Mutations in a nanobody designed against ribosomal protein uL29

A phenylalanine projects from a lysine-rich helical surface of the target, the large ribosomal subunit protein uL29 of Streptococcus gordonii, offering an aromatic ring amid much positive charge. The binder examined against it is a 121-residue nanobody (VHH). All structures and binding effects here are model predictions, and experiments might show otherwise.

Target sequence: MKLNEVKEFVKELRGLSQEELAKRENELKKELFELRFQAAAGQLEQTARLKEVKKQIARIKTVQSEVK

Starting nanobody: QVQLQESGGGLVQAGGSLRLSCAASRSISSFSALNWYRQPPGMQRELVATIDDGDMILYADSVKGRFTISRDRARNTVYLQMNSLKPEDTGVYYCNAEEEIGSGADSIDYWGQGTQVTVSS

Structure prediction before any mutation:
């Protein structure tokens, strides 16, 4: 994901409620589990996607810590 | 520096139970996810279970309803309770911890040395 896409993603996240952020985070965590499963089975050509999902989860956690 | 040490493996008859433990040298509250993997003889390693820092728990389909992951933050230990064991569950079980680093999206994986589980028919 390019820098300007990252900035837009984070801006979108800041517009979400804590409940919406948690839902988005859980959806990504389910995808992360499936990607980890594929990687362990030697089937993953999507190493970039696994890394990207981890990055998106981290960005959501950062925004969650900003909102009080 | 993080060290993970698995224990609790052994030989058990089919239908039996084992409880695996994974002791961490550092607080397990600092990890974003704690995972169990297994490697059956002559096969690829596979993800078995995960518990994350938000208490989301996920299992591989092959173990749902039989295995339970849990953790004890006071003892810095993660557990895998394995019930109704089958010969197909035989393998080396590995503890894995993921840690987020910096303010970025990157993480580090830590691995234990593994504990052997053998399920005889």
């Amino acid at each position: 994901m390019k820098l300007n896409e990252v900035k837009e993603f984070v801006k979108e996240l800041r517009g979400l409620s804590q409940e919406e952020l948690a839902k988005r985070e859980n959806e990504l965590k389910k995808e992360l589990f499936e990607l980890r499963f594929q990687a362990a089975a030697g089937q993953l050509e999507q190493t970039a996607r696994l890394k990207e999902v981890k990055k998106q989860i981290a960005r959501i956690k950062t925004v969650q810590s900003e909102v009080k | 520096q993080v060290q993970l040490q698995e224990s609790g493996g052994g030989l058990v008859q089919a239908g039996g139970s084992l409880r695996l433990s994974c002791a961490a040298s550092r607080s397990i509250s600092s990890f974003s996810a704690l995972n169990w993997y297994r490697q059956p003889p002559g096969m690829q390693r596979e993800l078995v279970a995960t518990i994350d820092d938000g208490d989301m728990i996920l299992y591989a389909d092959s173990v749902k309803g039989r295995f339970t992951i849990s953790r004890d933050r006071a003892r810095n230990t993660v557990y895998l309770q394995m019930n109704s064991l089958k010969p197909e569950d035989t393998g080396v079980y590995y503890c894995n911890a993921e840690e987020e680093i910096g303010s970025g999206a990157d993480s580090i994986d830590y691995w234990g040395q593994g504990t052997q589980v053998t399920v005889s028919s």

Numbering is sequential along each chain and follows no antibody scheme. Every mutation is in the nanobody, and each mutant is made from and compared with the best design so far, called the template.

(1) Ala105Gly removes a methyl group from CDR3 of the starting design, which has no reliable pose from which to read contacts. The mutant is predicted to bind far better and becomes the template. Gly105 only grazes target Lys51, Lys54 and Lys55, so the benefit probably comes from a close approach or a backbone conformation that glycine permits.

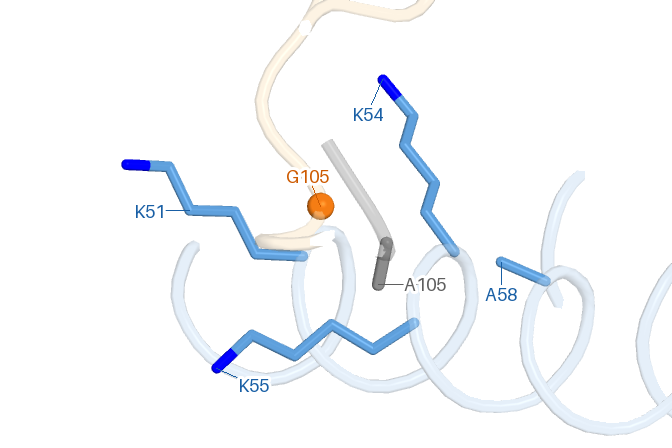
Ala105Gly beside target Lys51, Lys54, Lys55 and Ala58, with the old side chain gray, the new orange and target residues blue. Only one of the repeated predictions is pictured each time, with dashes for its possible hydrogen bonds; the description keeps to bonds found in a majority of the models.

(2) Leu58Asn replaces a CDR2 leucine that rests against target Lys30 and Phe33. The mutant ranks lower, and the template stands. Asparagine keeps the contact with Phe33 but loses Lys30, and this reduced packing may explain the cost.

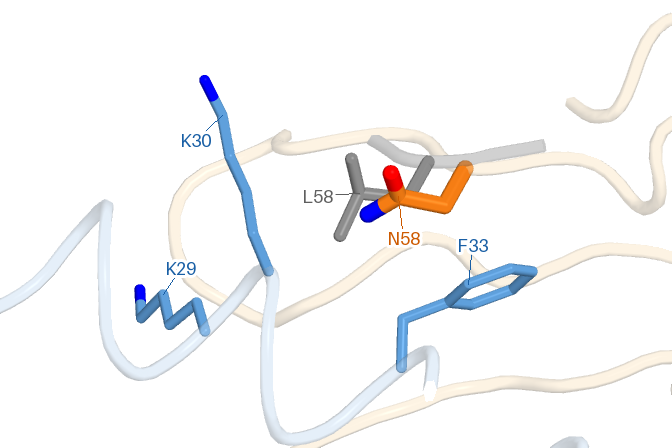
Leu58Asn with target Lys29, Lys30 and Phe33.

(3) Gly54Glu + Ser107Asp alters a CDR2 glycine that brushes target Lys29 and a CDR3 serine hydrogen-bonded to target Lys54. The pair is predicted to impair binding. Each new carboxylate forms a salt bridge with the neighboring lysine, but Glu54 also approaches target Glu25. That repulsion, or the loss of the serine hydroxyl, may outweigh the new bridges.

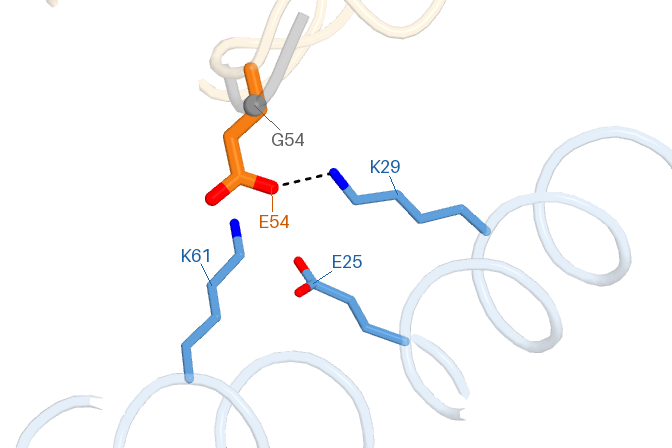
Gly54Glu with target Glu25, Lys29 and Lys61.

(4) Thr50Val exchanges a hydroxyl for a methyl in a CDR2 residue lying against target Phe33. The result is a poorer predicted binder. Valine retains Phe33 and adds packing with target Arg36, so the contacts do not explain the decline.

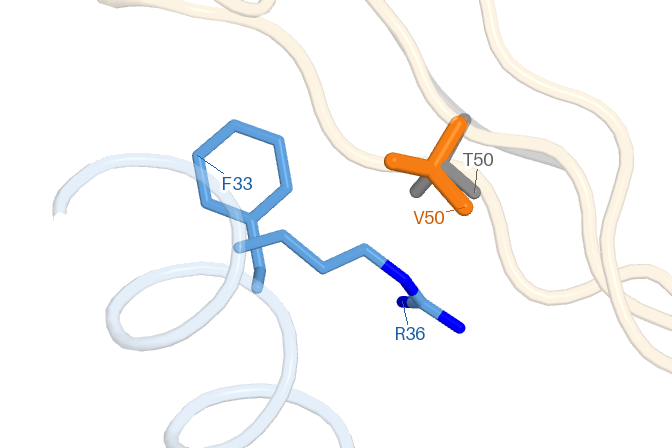
Thr50Val with target Phe33 and Arg36.

(5) Asp52Leu + Gly105Ser + Asp106Gly removes the aspartates paired with target Lys29 and Lys51, respectively, and enlarges the glycine skirting target Lys51, Lys54 and Lys55. This mutant ranks far lower. It has no dependable pose, plausibly because two salt bridges and the glycine's flexibility disappear together.

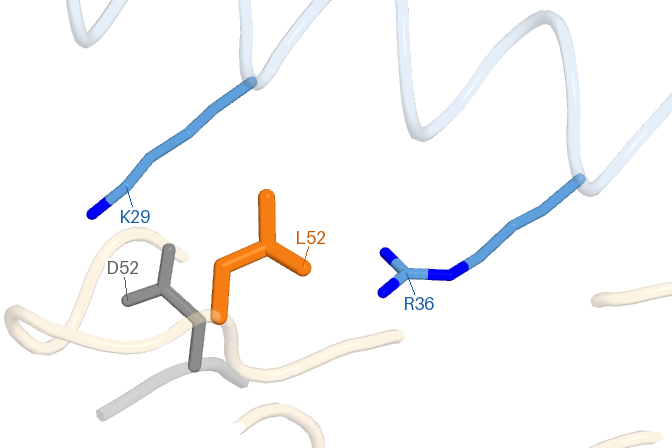
Asp52Leu laid onto the template's pose, with target Lys29 and Arg36.

(6) Ala33Ser + Asp52Trp + Leu58Asn changes a CDR1 alanine in light contact with target Arg36, the aspartate bridging to target Lys29, and the leucine on target Lys30 and Phe33. The combination is predicted to improve binding, and all three mutations enter the template. Ser33 hydrogen-bonds to Arg36, Trp52 lies against Lys29 and target Leu32, and Asn58 stays on Phe33. Nanobody Asp53 takes over the bridge to Lys29, although it sits near target Glu25. Since Leu58Asn alone is unfavorable, the gain probably involves the new hydrogen bond, the broad indole ring or both.

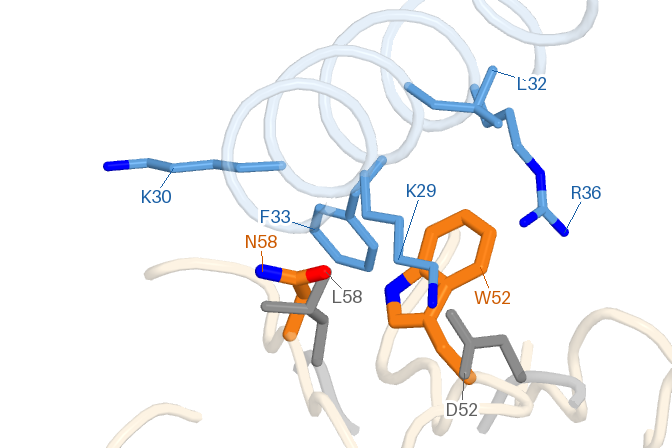
Asp52Trp and Leu58Asn with target Lys29, Lys30, Leu32, Phe33 and Arg36.

(7) Tyr59Phe + Ile101Val trims a CDR2 tyrosine that just reaches target Phe33 and a CDR3 isoleucine with no persistent target contact. Predicted binding is about the same, and the template is kept. Phe59 remains marginal and Val101 finds no steady partner, suggesting that the deleted groups contribute little.

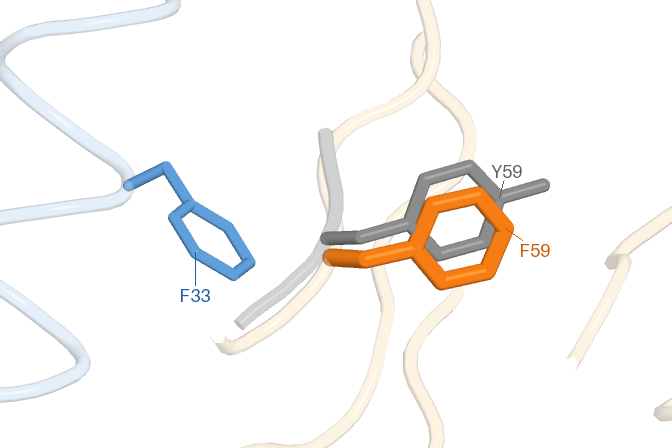
Tyr59Phe with target Phe33.

(8) Trp52Leu + Tyr59Phe replaces the tryptophan on target Lys29 and Leu32, along with the tyrosine at the edge of target Phe33. The mutant is predicted to bind far worse. Leu52 keeps both partners, but Phe59 now grazes target Phe37, nanobody Leu47 loses its packing with Phe33, and nanobody Met56 loses that with target Asn26. Tyr59Phe appears tolerated in mutant 7, so Trp52Leu is the likelier cause, perhaps because the larger ring keeps the wider interface seated.

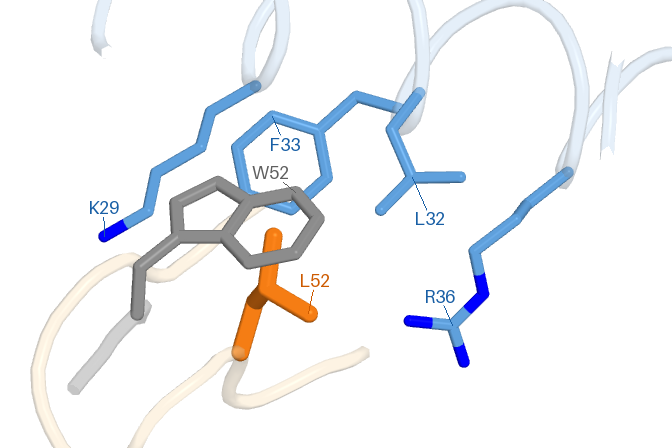
Trp52Leu with target Lys29, Leu32, Phe33 and Arg36.

(9) Thr50Gly + Gly54Leu deletes the side chain against target Phe33 and adds one where glycine brushes target Lys29. Together they are predicted to be very harmful, and no reliable pose emerges. A cavity beside Phe33 or strain in the CDR2 turn could be responsible.

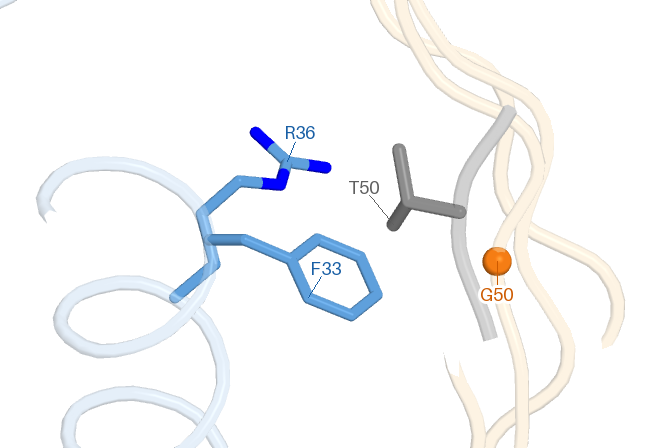
Thr50Gly with target Phe33 and Arg36.

(10) Asn58Leu + Gly105Ala restores two starting residues, replacing the asparagine on target Phe33 and the glycine near target Lys51, Lys54 and Lys55. The mutant ranks far lower. Leu58 regains target Lys30 and Ala105 presses on Lys55, while nanobody Ser33 loses its hydrogen bond to target Arg36. Mutants 1 and 2 point toward the alanine, whose methyl may displace the loop.

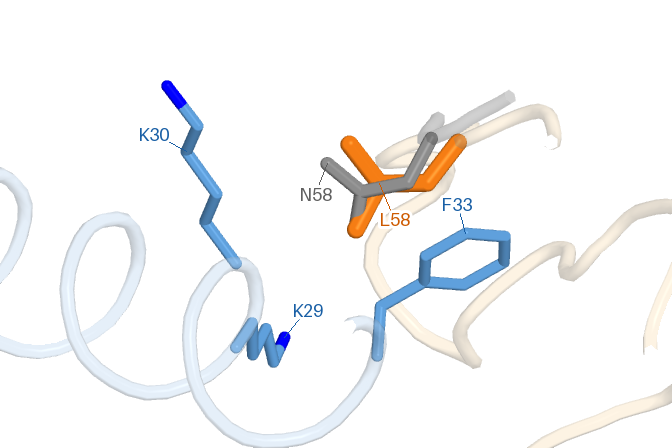
Asn58Leu with target Lys29, Lys30 and Phe33.

(11) Gly104Asp introduces a charge at a CDR3 position in faint contact with target Lys51 and Lys55. It is predicted to be harmless but offers no clear gain and is not adopted. The aspartate forms no salt bridge with either lysine, which may be why little changes.

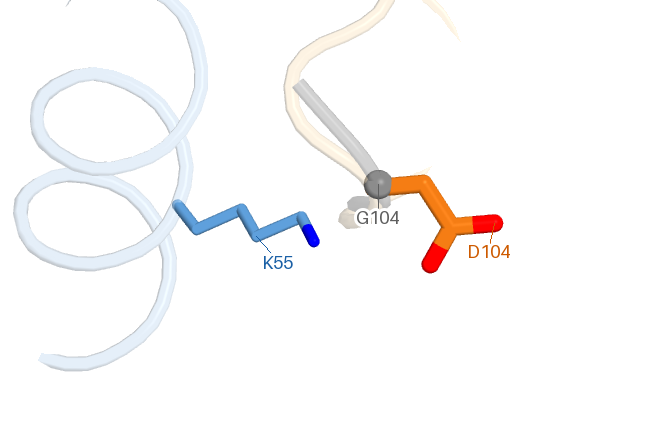
Gly104Asp with target Lys55.

(12) Tyr59Arg puts a basic side chain in place of the ring that grazes target Phe33. The ranking is essentially unchanged, and the template stays. The arginine touches Phe33 just as lightly, and nanobody Met56 loses its packing with target Lys30. Position 59 seems peripheral enough to accept quite different chemistry.

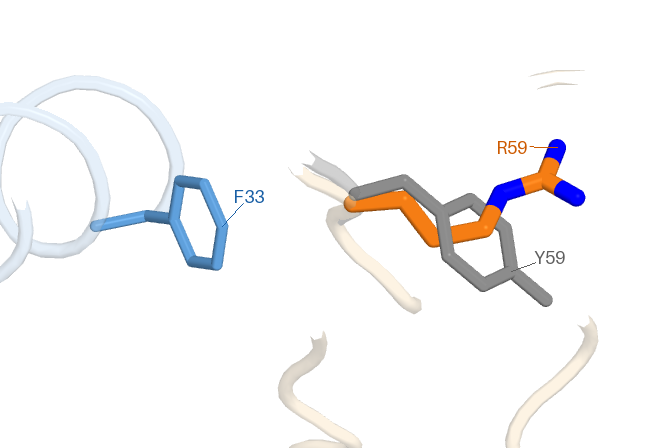
Tyr59Arg with target Phe33.

(13) Tyr59Phe + Gly104Asp + Ser107Thr alters the slight contacts with target Phe33, Lys51 and Lys55, and the serine bonded to target Lys54. This mutant ranks about level with the template and is set aside. Thr107 preserves the hydrogen bond, while Asp104 leans on Lys55 and pairs with target Arg59. Nanobody Glu100 gains a salt bridge to target Lys61 as nanobody Asp106 loses its bridge to Lys51, so gains and losses may cancel.

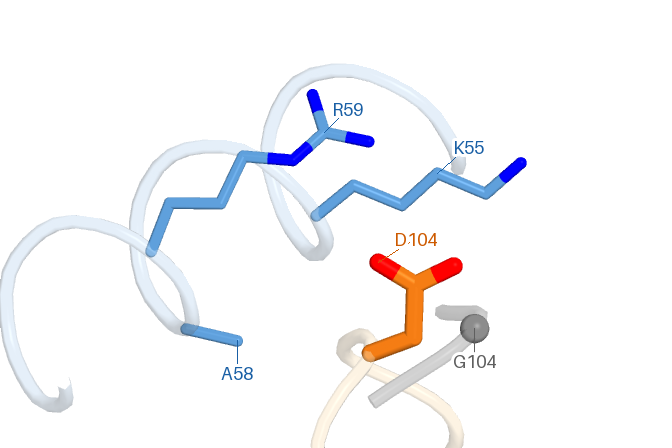
Gly104Asp with target Lys55, Ala58 and Arg59.

(14) Gly104Asp + Asp109Ser changes the glycine near target Lys51 and Lys55 and a CDR3 aspartate lacking any steady target contact. The mutant is a better predicted binder and becomes the template. Neither new side chain gains a partner, but the backbone of nanobody Gly105 now hydrogen-bonds to target Lys54, and nanobody Glu98 gives up salt bridges to target Arg36 and Lys54. Because Gly104Asp alone is neutral, Asp109Ser appears to matter, alone or in concert with it, possibly by reshaping the loop.

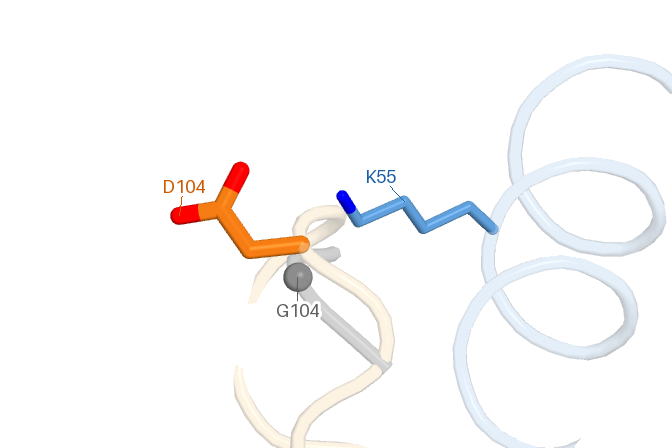
Gly104Asp beside target Lys55.

(15) Asp53Gly + Glu100Leu + Asp104His removes three acidic residues. Asp53 bridges target Lys29 and Lys61 near target Glu25, Glu100 brushes target Lys54, and Asp104 skims target Lys51 and Lys55. The mutant is predicted to bind worse. Gly53 has no steady contact, Leu100 rests on Lys54, and His104 stays peripheral. Nanobody Glu98 recovers its bridges, but the backbone bond from Gly105 disappears. Weaker charge complementarity with this basic surface is a plausible cause.

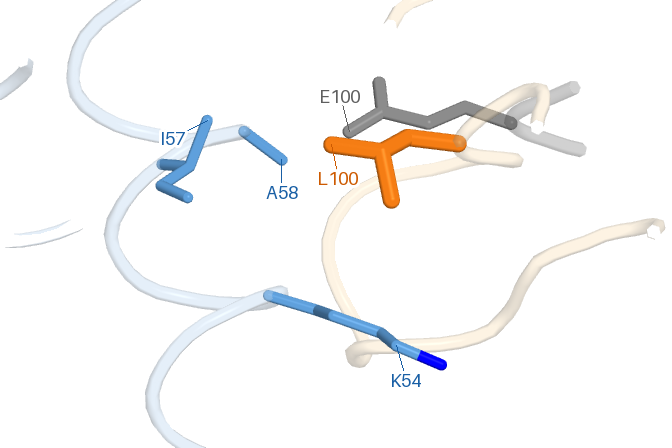
Glu100Leu with target Lys54, Ile57 and Ala58.

(16) Ser107Lys replaces the serine hydrogen-bonded to target Lys54. This single mutation is predicted to impair binding severely, leaving no trustworthy pose. A long, positive side chain probably crowds and repels the lysine that a small hydroxyl can engage.

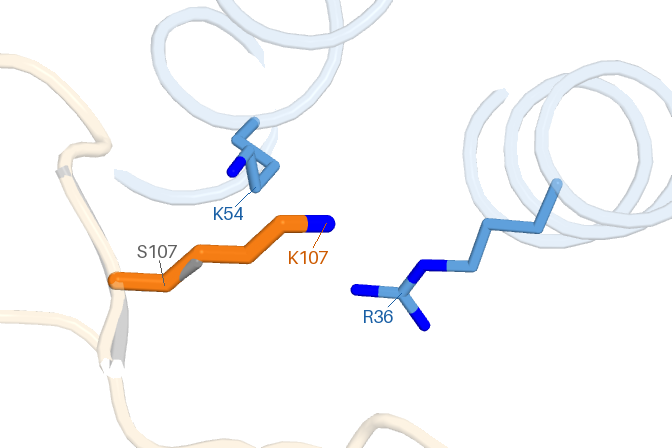
Ser107Lys laid onto the template's pose, with target Arg36 and Lys54.

(17) Asn58Lys + Tyr59His changes two neighbors of target Phe33, the first packed against it and the second hardly touching. The mutant ranks far lower and cannot be placed with confidence. Position 59 tolerates other substitutions, so suspicion falls on the new lysine, which would lie near target Lys29 and Lys30.

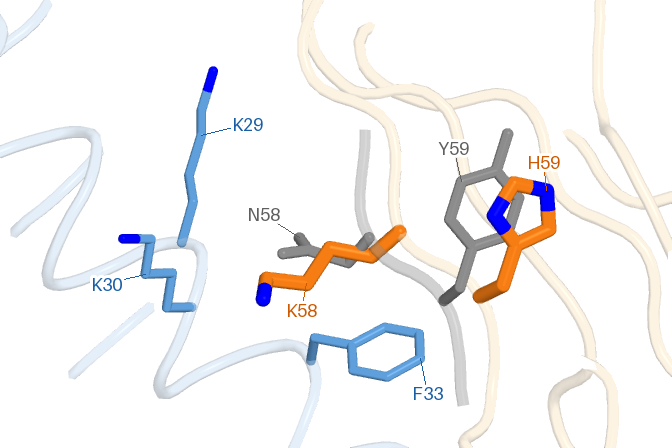
Asn58Lys and Tyr59His with target Lys29, Lys30 and Phe33.

(18) Thr50Asn + Tyr59Met + Ser103Trp replaces the threonine on target Phe33, the tyrosine at its edge, and a CDR3 serine grazing target Lys55 and Ala58. This is a much poorer predicted binder. Asn50 and Met59 keep similar contacts, and Trp103 only skims target Ala58, Arg59 and Thr62. Nanobody Gln44 gains a hydrogen bond to the backbone of target Gly42, and nanobody Asp104 settles on Lys55. However, nanobody Glu46 loses its packing with target Phe37, and Gly105 its bond to target Lys54. The pattern suggests a shifted interface that cannot be assigned to one mutation.

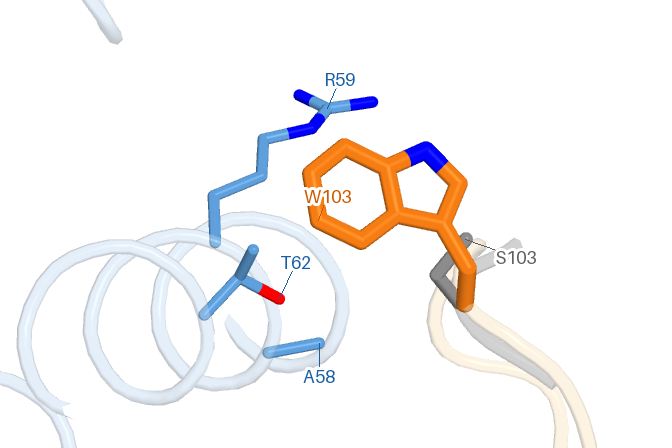
Ser103Trp with target Ala58, Arg59 and Thr62.

The best design overall is mutant 14, which carries Ala33Ser + Asp52Trp + Leu58Asn + Gly104Asp + Ala105Gly + Asp109Ser. It is predicted to bind far better than the starting nanobody, and its interface is modelled with confidence.

Final nanobody: QVQLQESGGGLVQAGGSLRLSCAASRSISSFSSLNWYRQPPGMQRELVATIWDGDMINYADSVKGRFTISRDRARNTVYLQMNSLKPEDTGVYYCNAEEEIGSDGDSISYWGQGTQVTVSS

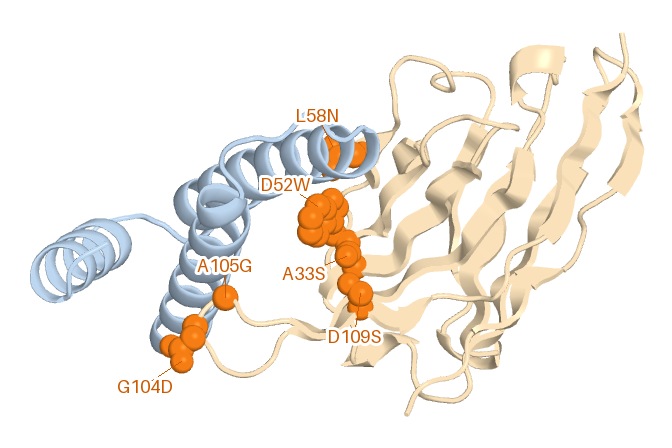
The final complex, with the target pale blue, the nanobody pale orange and side chains that differ from the start as orange spheres.

The predictions favor a binder that covers the target's aromatic patch and meets the surrounding basic residues with acidic or hydrogen-bonding groups. Nanobody Leu47, Thr50 and Asn58 surround target Phe33, while framework Glu46, Leu47 and Ala60 cover target Phe37, and framework Tyr37 and Gln44 rest on target Ala40 and Ala41. Threonine is the preferred residue among those tried at position 50. A large aromatic side chain is favored at 52, against target Lys29 and Leu32, with nanobody Met56 packing nearby.

Around this core, the favored design has small hydroxyl side chains at positions 33 and 107, for target Arg36 and Lys54. It has an aspartate at 53 for target Lys29 and Lys61, another at 106 for target Lys51, and glycine at 105. Nanobody positions 59, 101 and 104 appear more permissive. The predictions argue against lysine at 107 and probably at 58, and suggest avoiding leucine at 52, a side chain at 105, and wholesale removal of the acids facing the target. Added contacts alone are a poor guide, since several mutants gain them and still rank lower.